# Shaping a nanobody against a UPF0033 domain-containing protein

The target is a UPF0033 domain-containing protein from Sulfolobaceae.

Target sequence: MEELNLLDLECPEPFMRVAAKLMKMKEGKLKVTFRDPKCDEMIMEAVKLMDCKVLEHSSNNGTFTLVLEKSNAPGNENKVQELGGC

Starting nanobody, numbered sequentially along its chain: EVQLVESGGGLVQAGGSLRLSCAASGFTLGIFMRTWYRQAPGKEREWVAAIQAKGQIHYADSVKGRFTISRDNSKNTVYLQMNSLKPEDTAVYYCNVFLITRRGGLRAYWGQGTQVTVSS

This is the structural model for those sequences.
């Protein structure tokens, strides 16, 4: 599982790092940690638009943890590729 | 097809001002976010300023108080007003945009860049 530690970054940089990583990945899980609540809102809007599967989305002691899955499932692979998302 | 065209770069003396423009065309879909990045020789590309579709604005600490990002949605153009320029601001400045696609996805696009050179 790939990880991005973005705890020291301010919005919008955590979003940009997540988006760039997801665009490079073929498939798999990505764990992301970050702190800015406004960046949580931005990232979750983007994740919904990209139709990524959210395996975990929680906060603890001011740290957000987000686990996303990019899938190349046989039943939906062309649909995801056409939309430029997950 | 989506095109981004940066303009407004050039040579200016320290303390001077420049206004960069990034005109976007070739789409009928919404814009999620517009960003200015810059890259100085021998350094990695760094973000400078961003404006979200909802109007929220962000600046890198190195430019706060000197640079102002703005937009004209009727022209699909984002601007970067750069005041009190320093030699350290010398870089190629890039426009980046995230577009919402017809089916709800996101796509990122980059312009070719415009050179800003600040002399002492």
């Amino acid at each position: 599982m790939e990880e991005l530690n973005l705890l020291d970054l301010e919005c919008p940089e955590p979003f940009m790092r997540v988006a760039a990583k997801l665009m490079k990945m073929k498939e798999g899980k990505l764990k992301v940690t970050f702190r800015d609540p406004k960046c949580d809102e931005m990232i979750m809007e983007a994740v919904k638009l990209m139709d990524c599967k959210v395996l975990e989305h929680s906060s603890n002691n001011g740290t957000f943890t987000l686990v996303l899955e990019k899938s190349n499932a046989p039943g939906n692979e062309n649909k995801v590729q056409e939309l430029g998302g997950c | 097809e989506v095109q981004l065209v940066e303009s407004g770069g050039g040579l200016v003396q320290a303390g001077g001002s420049l206004r960069l423009s990034c005109a976007a065309s070739g789409f009928t879909l919404g814009i999620f976010m517009r960003t200015w990045y810059r890259q100085a020789p021998g350094k990695e590309r760094e973000w400078v300023a961003a404006i979200q579709a909802k109007g929220q604005i962000h600046y890198a600490d190195s430019v706060k108080g000197r640079f102002t990002i703005s937009r004209d949605n009727s022209k699909n153009t984002v601007y970067l007003q750069m005041n009190s320029l320093k030699p350290e601001d010398t870089a190629v400045y890039y426009c980046n945009v995230f577009l919402i696609t017809r089916r709800g996805g996101l796509r990122a696009y980059w312009g070719q860049g415009t050179q800003v050179t600040v002399s002492s």

Every structure and every verdict on binding here comes from computation, not measurement.

## Trial 1: F32K

What happens when lysine replaces the binder's Phe32 in CDR1? Computed binding goes down sharply. The phenylalanine rests against target Phe15, Met42, Glu45, Ala46 and Leu49, whereas the variant has no reliable pose. Despite the glutamate, this patch is mostly nonpolar and probably compensates poorly for burying a charge. The starting design remains the current lead.

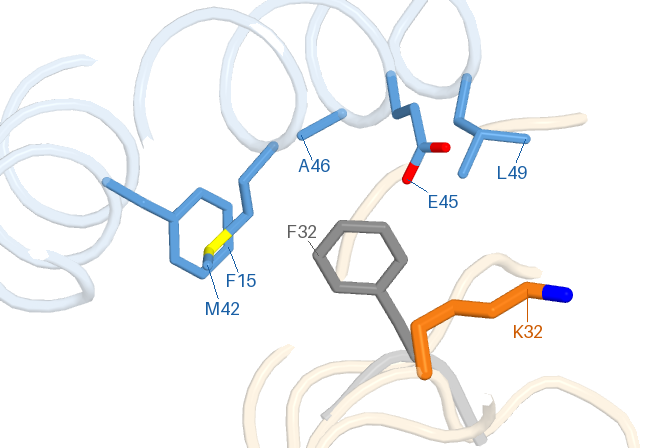
F32K overlaid on the earlier pose near target Phe15, Met42 and Leu49, with the old side chain gray, the new one orange and target residues blue. In every panel, a dashed line is a polar contact in that particular model; the description keeps to bonds found in a majority of the models.

## Trial 2: F32P + F98R + I100L + G104P

How does a proline in CDR1 fare alongside three CDR3 replacements? Computed binding falls steeply, and the set is discarded. No dependable pose emerges. Besides removing the ring at binder position 32, the set puts a charge where Phe98 meets target Phe15, Ala19 and Met23. It also reshapes Ile100, which touches target Leu49, and stiffens the loop at Gly104. Any of these could contribute.

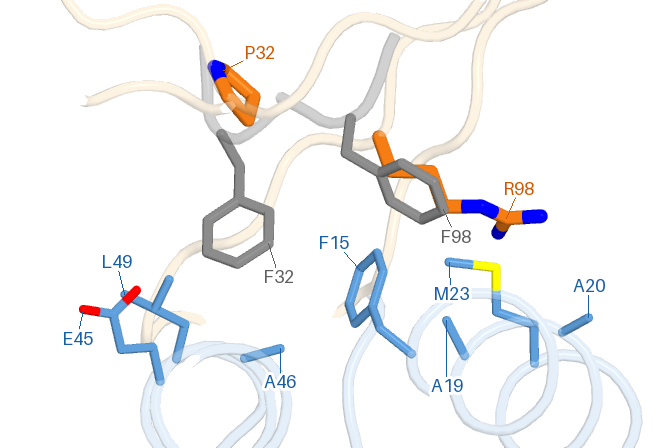
F32P and F98R overlaid on the earlier pose, with target Phe15, Ala19, Met23 and Leu49.

## Trial 3: A108W

What does tryptophan do in place of CDR3's Ala108? Computed binding goes up, and A108W enters the current lead. Alanine reaches only target Met23, while tryptophan also covers Ala20, plausibly burying more of that nonpolar helix face.

The neighbors adjust too. Binder Phe98 gains target Met16, and Ile100 gains target Ala46 and Met50. Binder Met33 and Thr35 lose target Met16, and Leu106 loses target Ala46.

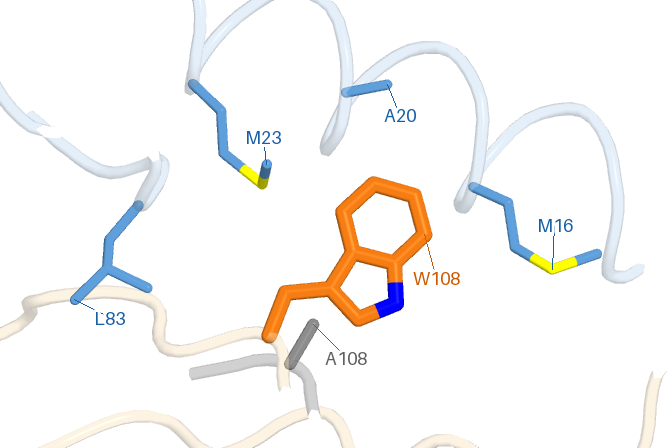
A108W beside target Met16, Ala20 and Met23.

## Trial 4: F32L

Can leucine stand in for the binder's Phe32? Computed binding drops a long way, so phenylalanine stays. The ring's contacts, from target Phe15 across to Leu49, give way to an uncertain pose. Leucine is nonpolar but smaller and not flat, which suggests that shape matters here as well as hydrophobicity.

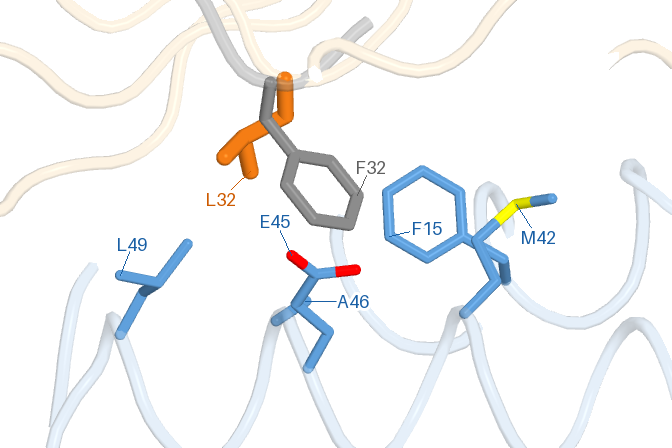
F32L with target Phe15, Met42, Glu45, Ala46 and Leu49.

## Trial 5: Q56W

What follows when CDR2's Gln56 becomes tryptophan? Computed binding goes down, and glutamine is kept. Both side chains only graze target Lys38, so the contacts do not explain the decline. The larger ring finds no new packing.

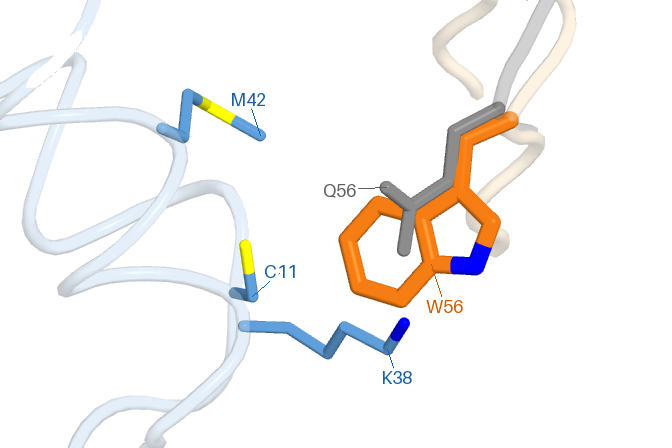
Q56W near target Cys11, Lys38 and Met42.

## Trial 6: K54H + F98E + I100Y + L106N

How does the binder respond to one CDR2 and three CDR3 replacements? The result is a large fall in computed binding, and none is retained. In the current lead, Lys54 forms a salt bridge with target Glu45, while Phe98, Ile100 and Leu106 cover nonpolar target residues including Phe15, Ala19, Leu49 and Met50. The variant cannot be placed with confidence. Weakening the charge pair and adding polarity to that packing could both hurt.

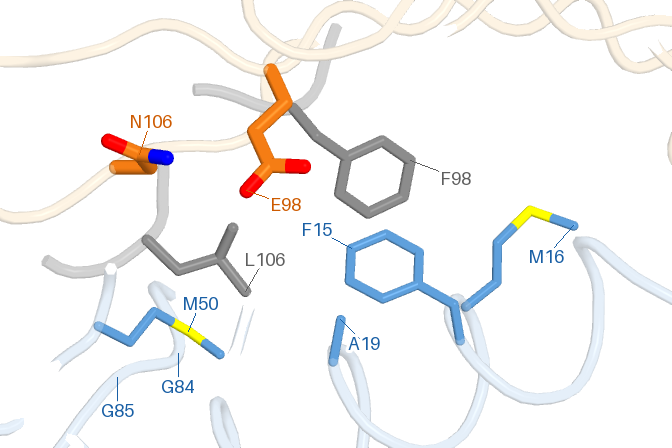
L106N and F98E overlaid on the earlier pose, with target Phe15, Met16, Ala19 and Met50.

## Trial 7: G30N

Does it matter if CDR1's Gly30 becomes asparagine? Computed binding rises, and G30N is carried forward. Neither residue touches the target consistently. Elsewhere, binder Met33 regains target Met16 and His58 loses target Met42. Asparagine may restrain a flexible loop, but the contacts offer no clear explanation.

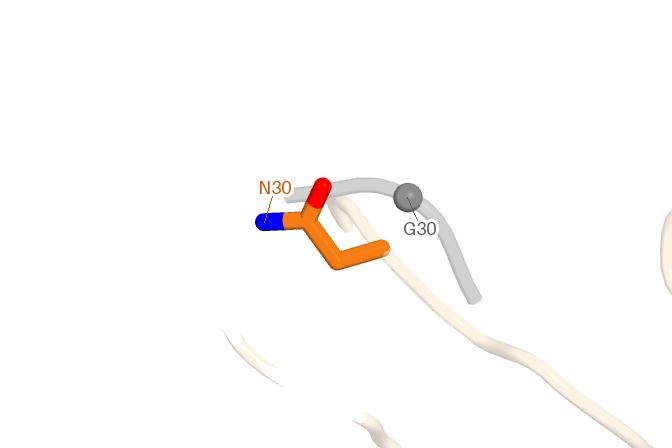
G30N, with no target residue close enough to be drawn.

## Trial 8: M33W

What comes of exchanging CDR1's Met33 for tryptophan? Computed binding goes down heavily, and methionine stays. Its flexible chain fits among target Pro12, Phe15, Met16 and Met42, while the variant has no trustworthy pose. A rigid double ring is probably too bulky for this space.

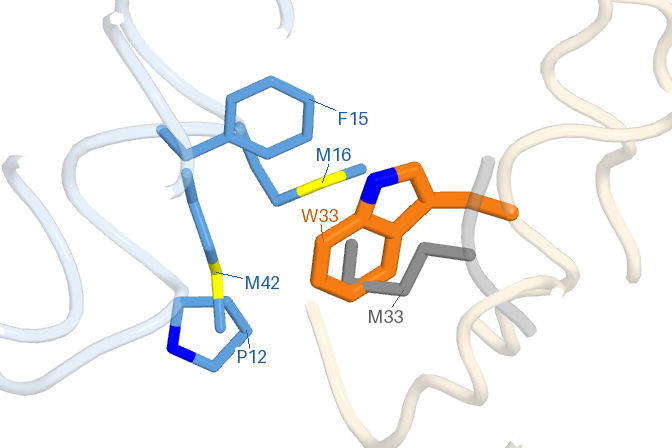
M33W among target Pro12, Phe15, Met16 and Met42.

## Trial 9: I100K

How does lysine fare at CDR3 position 100? Computed binding declines sharply, leaving the current lead unchanged. Isoleucine contacts target Ala46, Leu49 and Met50, but lysine keeps only Leu49 and the pose shifts. Binder Lys54 loses its packing on target Glu45, and Leu106 trades target Ala19 and Met23 for Ala46. The charge likely fits poorly in this nonpolar patch.

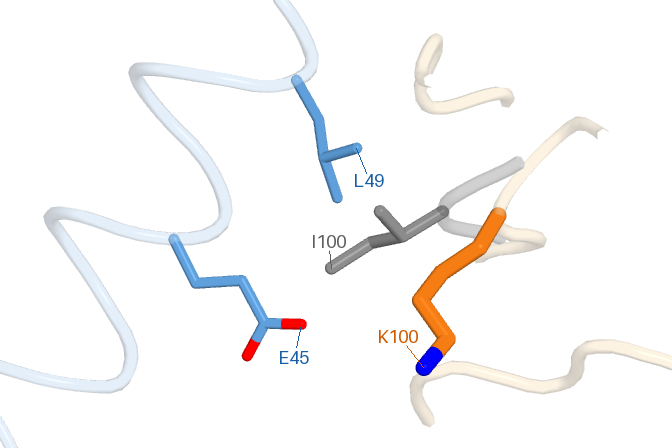
I100K near target Glu45 and Leu49, with the old binder overlaid on the new pose.

## Trial 10: I100M + T101Y + G104M + R107H

What do these four CDR3 replacements do together? Down goes computed binding, by a wide margin, and the set is dropped. Binder Met100 keeps only target Leu49. Tyr101 makes no steady contact, and Met104 and His107, like their predecessors, merely brush the target.

Binder Leu106 gains target Phe15 and a backbone hydrogen bond to Gly84 but loses Ala19 and Met23, and binder Lys54 stops packing on target Glu45. Thinner helix coverage may be the cost, though no replacement is isolated.

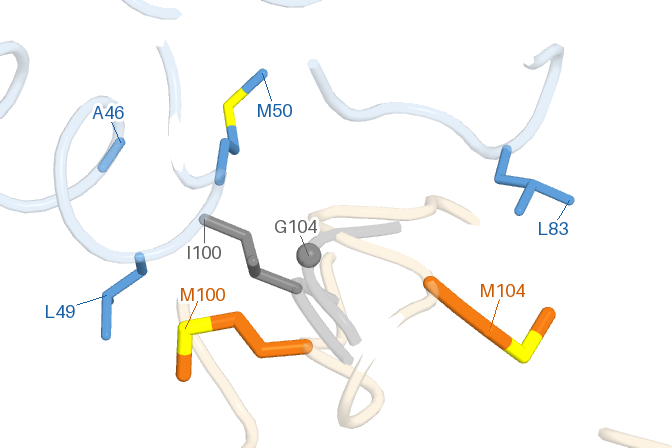
I100M and G104M with target Ala46, Leu49, Met50 and Leu83.

## Trial 11: F32I

What about isoleucine at binder position 32? Computed binding again goes down steeply, so Phe32 remains. Isoleucine holds on to target Phe15 but loses Met42, Glu45, Ala46 and Leu49, and binder Lys54 comes away from target Glu45. In these surroundings, the smaller side chain apparently cannot span both helices.

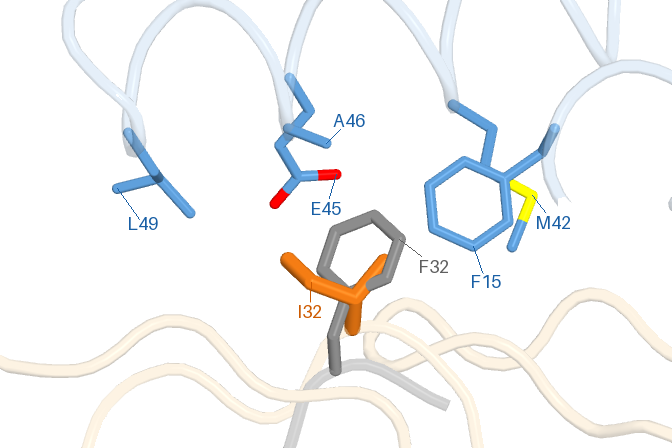
F32I with target Phe15, Met42, Glu45, Ala46 and Leu49.

## Trial 12: F98Y

What does adding a hydroxyl to CDR3's Phe98 do? It sends computed binding up, and Tyr98 joins the current lead. Just before the replacement, phenylalanine contacts target Phe15 and Ala19. Tyrosine keeps both and adds Met16. No new hydrogen bond appears, so the benefit plausibly comes from fuller packing by the ring.

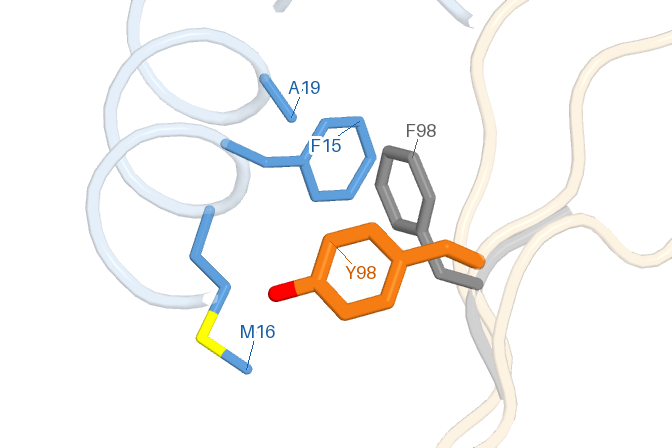
F98Y against target Phe15, Met16 and Ala19.

## Trial 13: F32Y + A50S + G105E + L106F

How do replacements across all three CDRs combine? Computed binding ends up far lower, with no reliable pose, and all four are set aside. Binder Ala50 and Gly105 have only fleeting contacts to lose. Phe32, however, is closely packed, and Leu106 lies on target Ala19, Met50 and Gly84. Enlarging those two could crowd the interface, but the cause is unresolved.

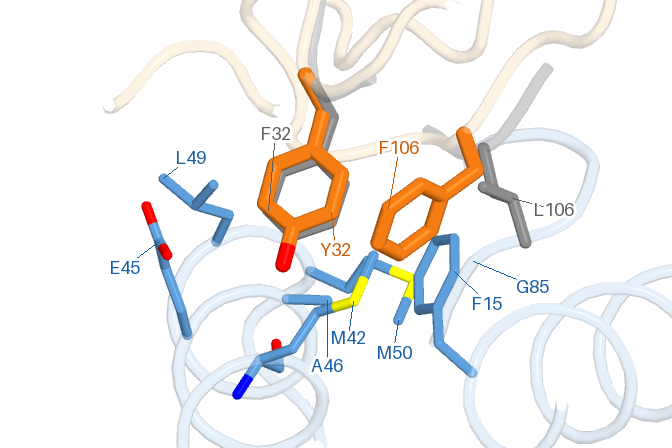
L106F and F32Y overlaid on the earlier pose, with target Phe15, Met42, Leu49 and Met50.

## Trial 14: Y98N

Can asparagine take over from the binder's Tyr98? Computed binding suffers a large drop, and tyrosine stays. Where the ring covers target Phe15, Met16 and Ala19, asparagine scarcely reaches Phe15. New contacts from binder Thr35 to target Met16 and binder Arg107 to target Glu82 do not compensate. This supports the idea that tyrosine's value depends on its ring.

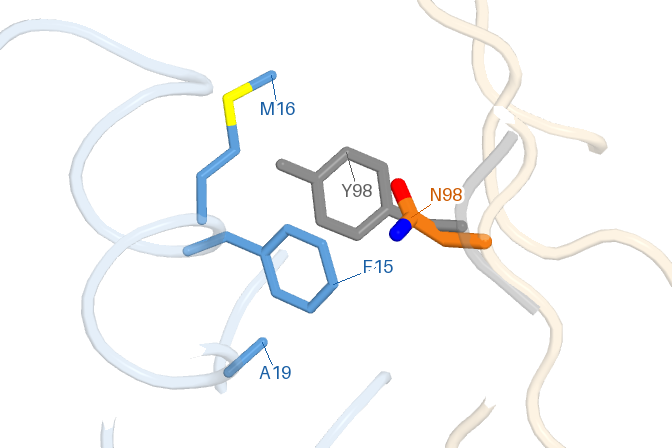
Y98N with target Phe15, Met16 and Ala19.

## Trial 15: Y98L + G104S + G105E + L106I

Where does this reworking of CDR3 take the design? Computed binding goes down markedly, and the set is not kept. There are local gains: binder Ser104 hydrogen-bonds to the backbone of target Leu49, Glu105 meets target Leu83, and Ile106 adds target Met23 and Gly85, though its backbone bond to Leu83 goes.

Meanwhile, binder Leu98 retains only target Phe15, Trp108 loses target Ala19 and Ala20, and Met33 loses target Pro12. These losses may outweigh the gains around the loop tip.

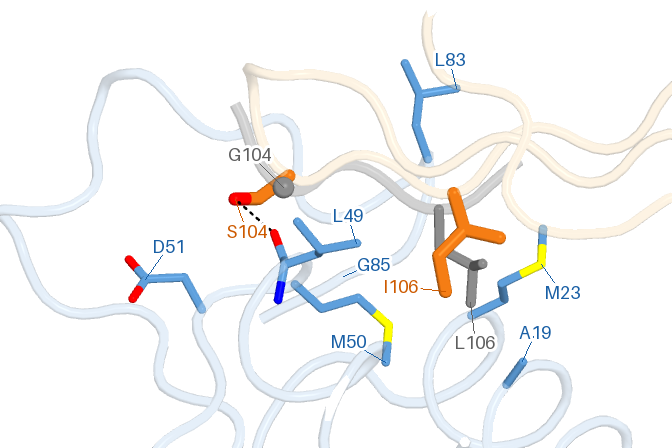
L106I and G104S with target Ala19, Met23, Leu49, Met50 and Leu83.

## Trial 16: F32L + G104N + L106Q + W108F

What happens when leucine at binder position 32 accompanies three CDR3 replacements? Computed binding plunges, and the current lead stands. No convincing pose is found. F32L is already costly alone. Here, binder Gln106 also brings polarity to a position facing target Ala19 and Met50, and Phe108 offers less surface for target Ala19, Ala20 and Met23. Their effects cannot be separated from each other or from G104N.

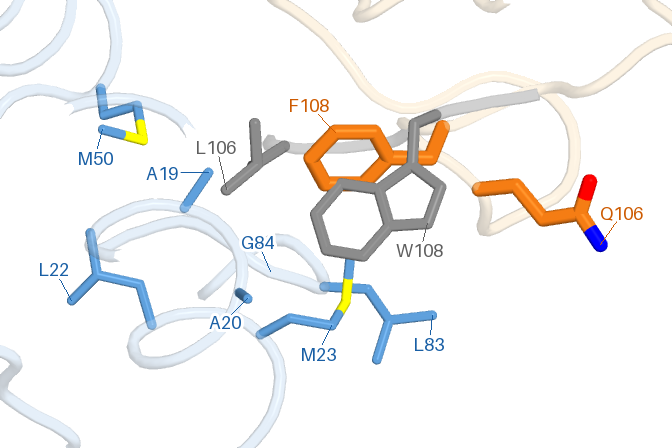
W108F and L106Q overlaid on the earlier pose, with target Ala19, Ala20, Met23 and Met50.

## Trial 17: F32I + M33L + A53S + I100V

And when isoleucine at binder position 32 comes with replacements in CDR1, CDR2 and CDR3? Computed binding goes up, and all four are carried forward. Ile32 now contacts target Phe15, Met42, Glu45 and Ala46, while binder Asn30 picks up target Leu49. Binder Leu33 keeps target Pro12, Phe15 and Met42, leaving Met16 to binder Thr35. Val100 preserves the contacts of Ile100.

Binder Ser53 hydrogen-bonds to target Glu45, which alanine's side chain cannot do, and Gln52 bonds to the backbone of target Lys38. Binder Trp47, Leu106 and Trp108 lose target Met16, Gly84 and Ala20, respectively. Since F32I alone lowered computed binding in an earlier lead, its fit probably depends on its neighbors. No single replacement can claim the gain.

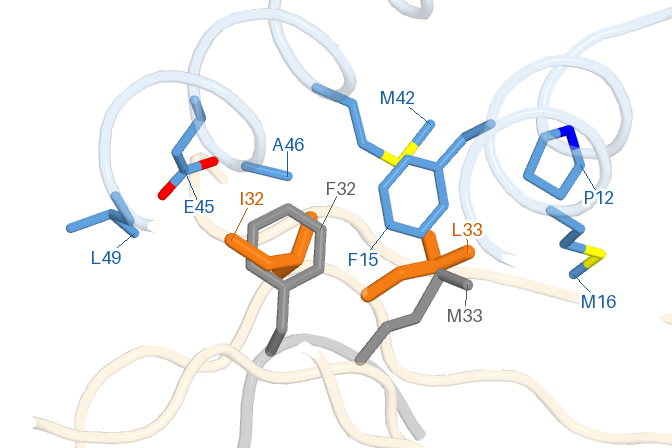
F32I and M33L with target Pro12, Phe15, Met16, Met42 and Leu49.

## Trial 18: V100N

What if the binder's Val100 becomes asparagine? Computed binding goes far down, and valine stays. Its packing on target Ala46, Leu49 and Met50 gives way to an unreliable pose. The two residues are similar in size, so the likely problem is a polar amide facing nonpolar surface.

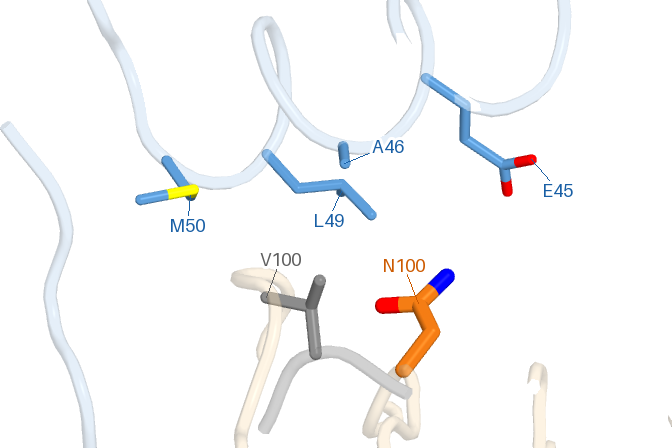
V100N with target Glu45, Ala46, Leu49 and Met50.

## The resulting design

The best design overall comes from trial 17 and carries G30N + F32I + M33L + A53S + F98Y + I100V + A108W. Its computed binding is far above that of the start, and its interface is predicted with confidence.

Final sequence: EVQLVESGGGLVQAGGSLRLSCAASGFTLNIILRTWYRQAPGKEREWVAAIQSKGQIHYADSVKGRFTISRDNSKNTVYLQMNSLKPEDTAVYYCNVYLVTRRGGLRWYWGQGTQVTVSS

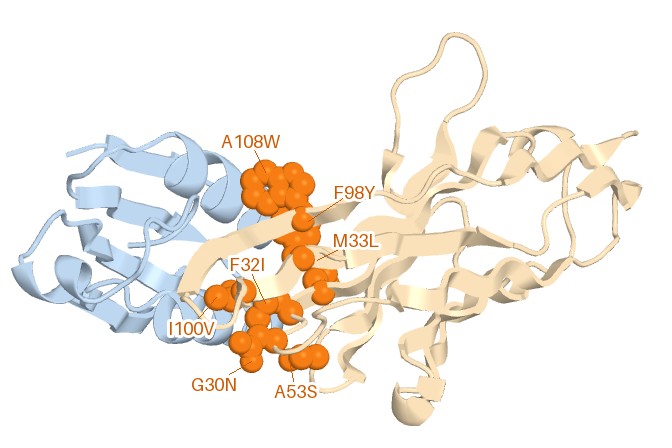
The whole final complex, with the target pale blue, the binder pale orange and side chains that differ from the start as orange spheres.

## What this target wants from a binder

The predictions favor close nonpolar packing across two target helices. On the first, Phe15, Met16, Ala19 and Met23 suit aromatic rings, supplied by binder Tyr98 and Trp108. On the second, Ala46, Leu49 and Met50 suit a compact branched residue, valine or isoleucine, at binder position 100. Binder Leu106 bridges the two helices.

Binder positions 32 and 33 cover target Phe15 and Met42 and are best chosen together: phenylalanine with methionine, or isoleucine with leucine alongside Ser53 and Val100. Asparagine is favored over glycine at position 30, for uncertain reasons.

Around this core, the model places polar partners: binder Gln52 with the backbone of target Lys38, Ser53 with Glu45, Gln56 with Glu41, and Arg107 with Glu82. Their individual contributions are not established.

The predictions argue against lysine at binder positions 32 and 100, asparagine at 98 and 100, tryptophan at 33 and 56, and shrinking Phe32 without adjusting its surroundings.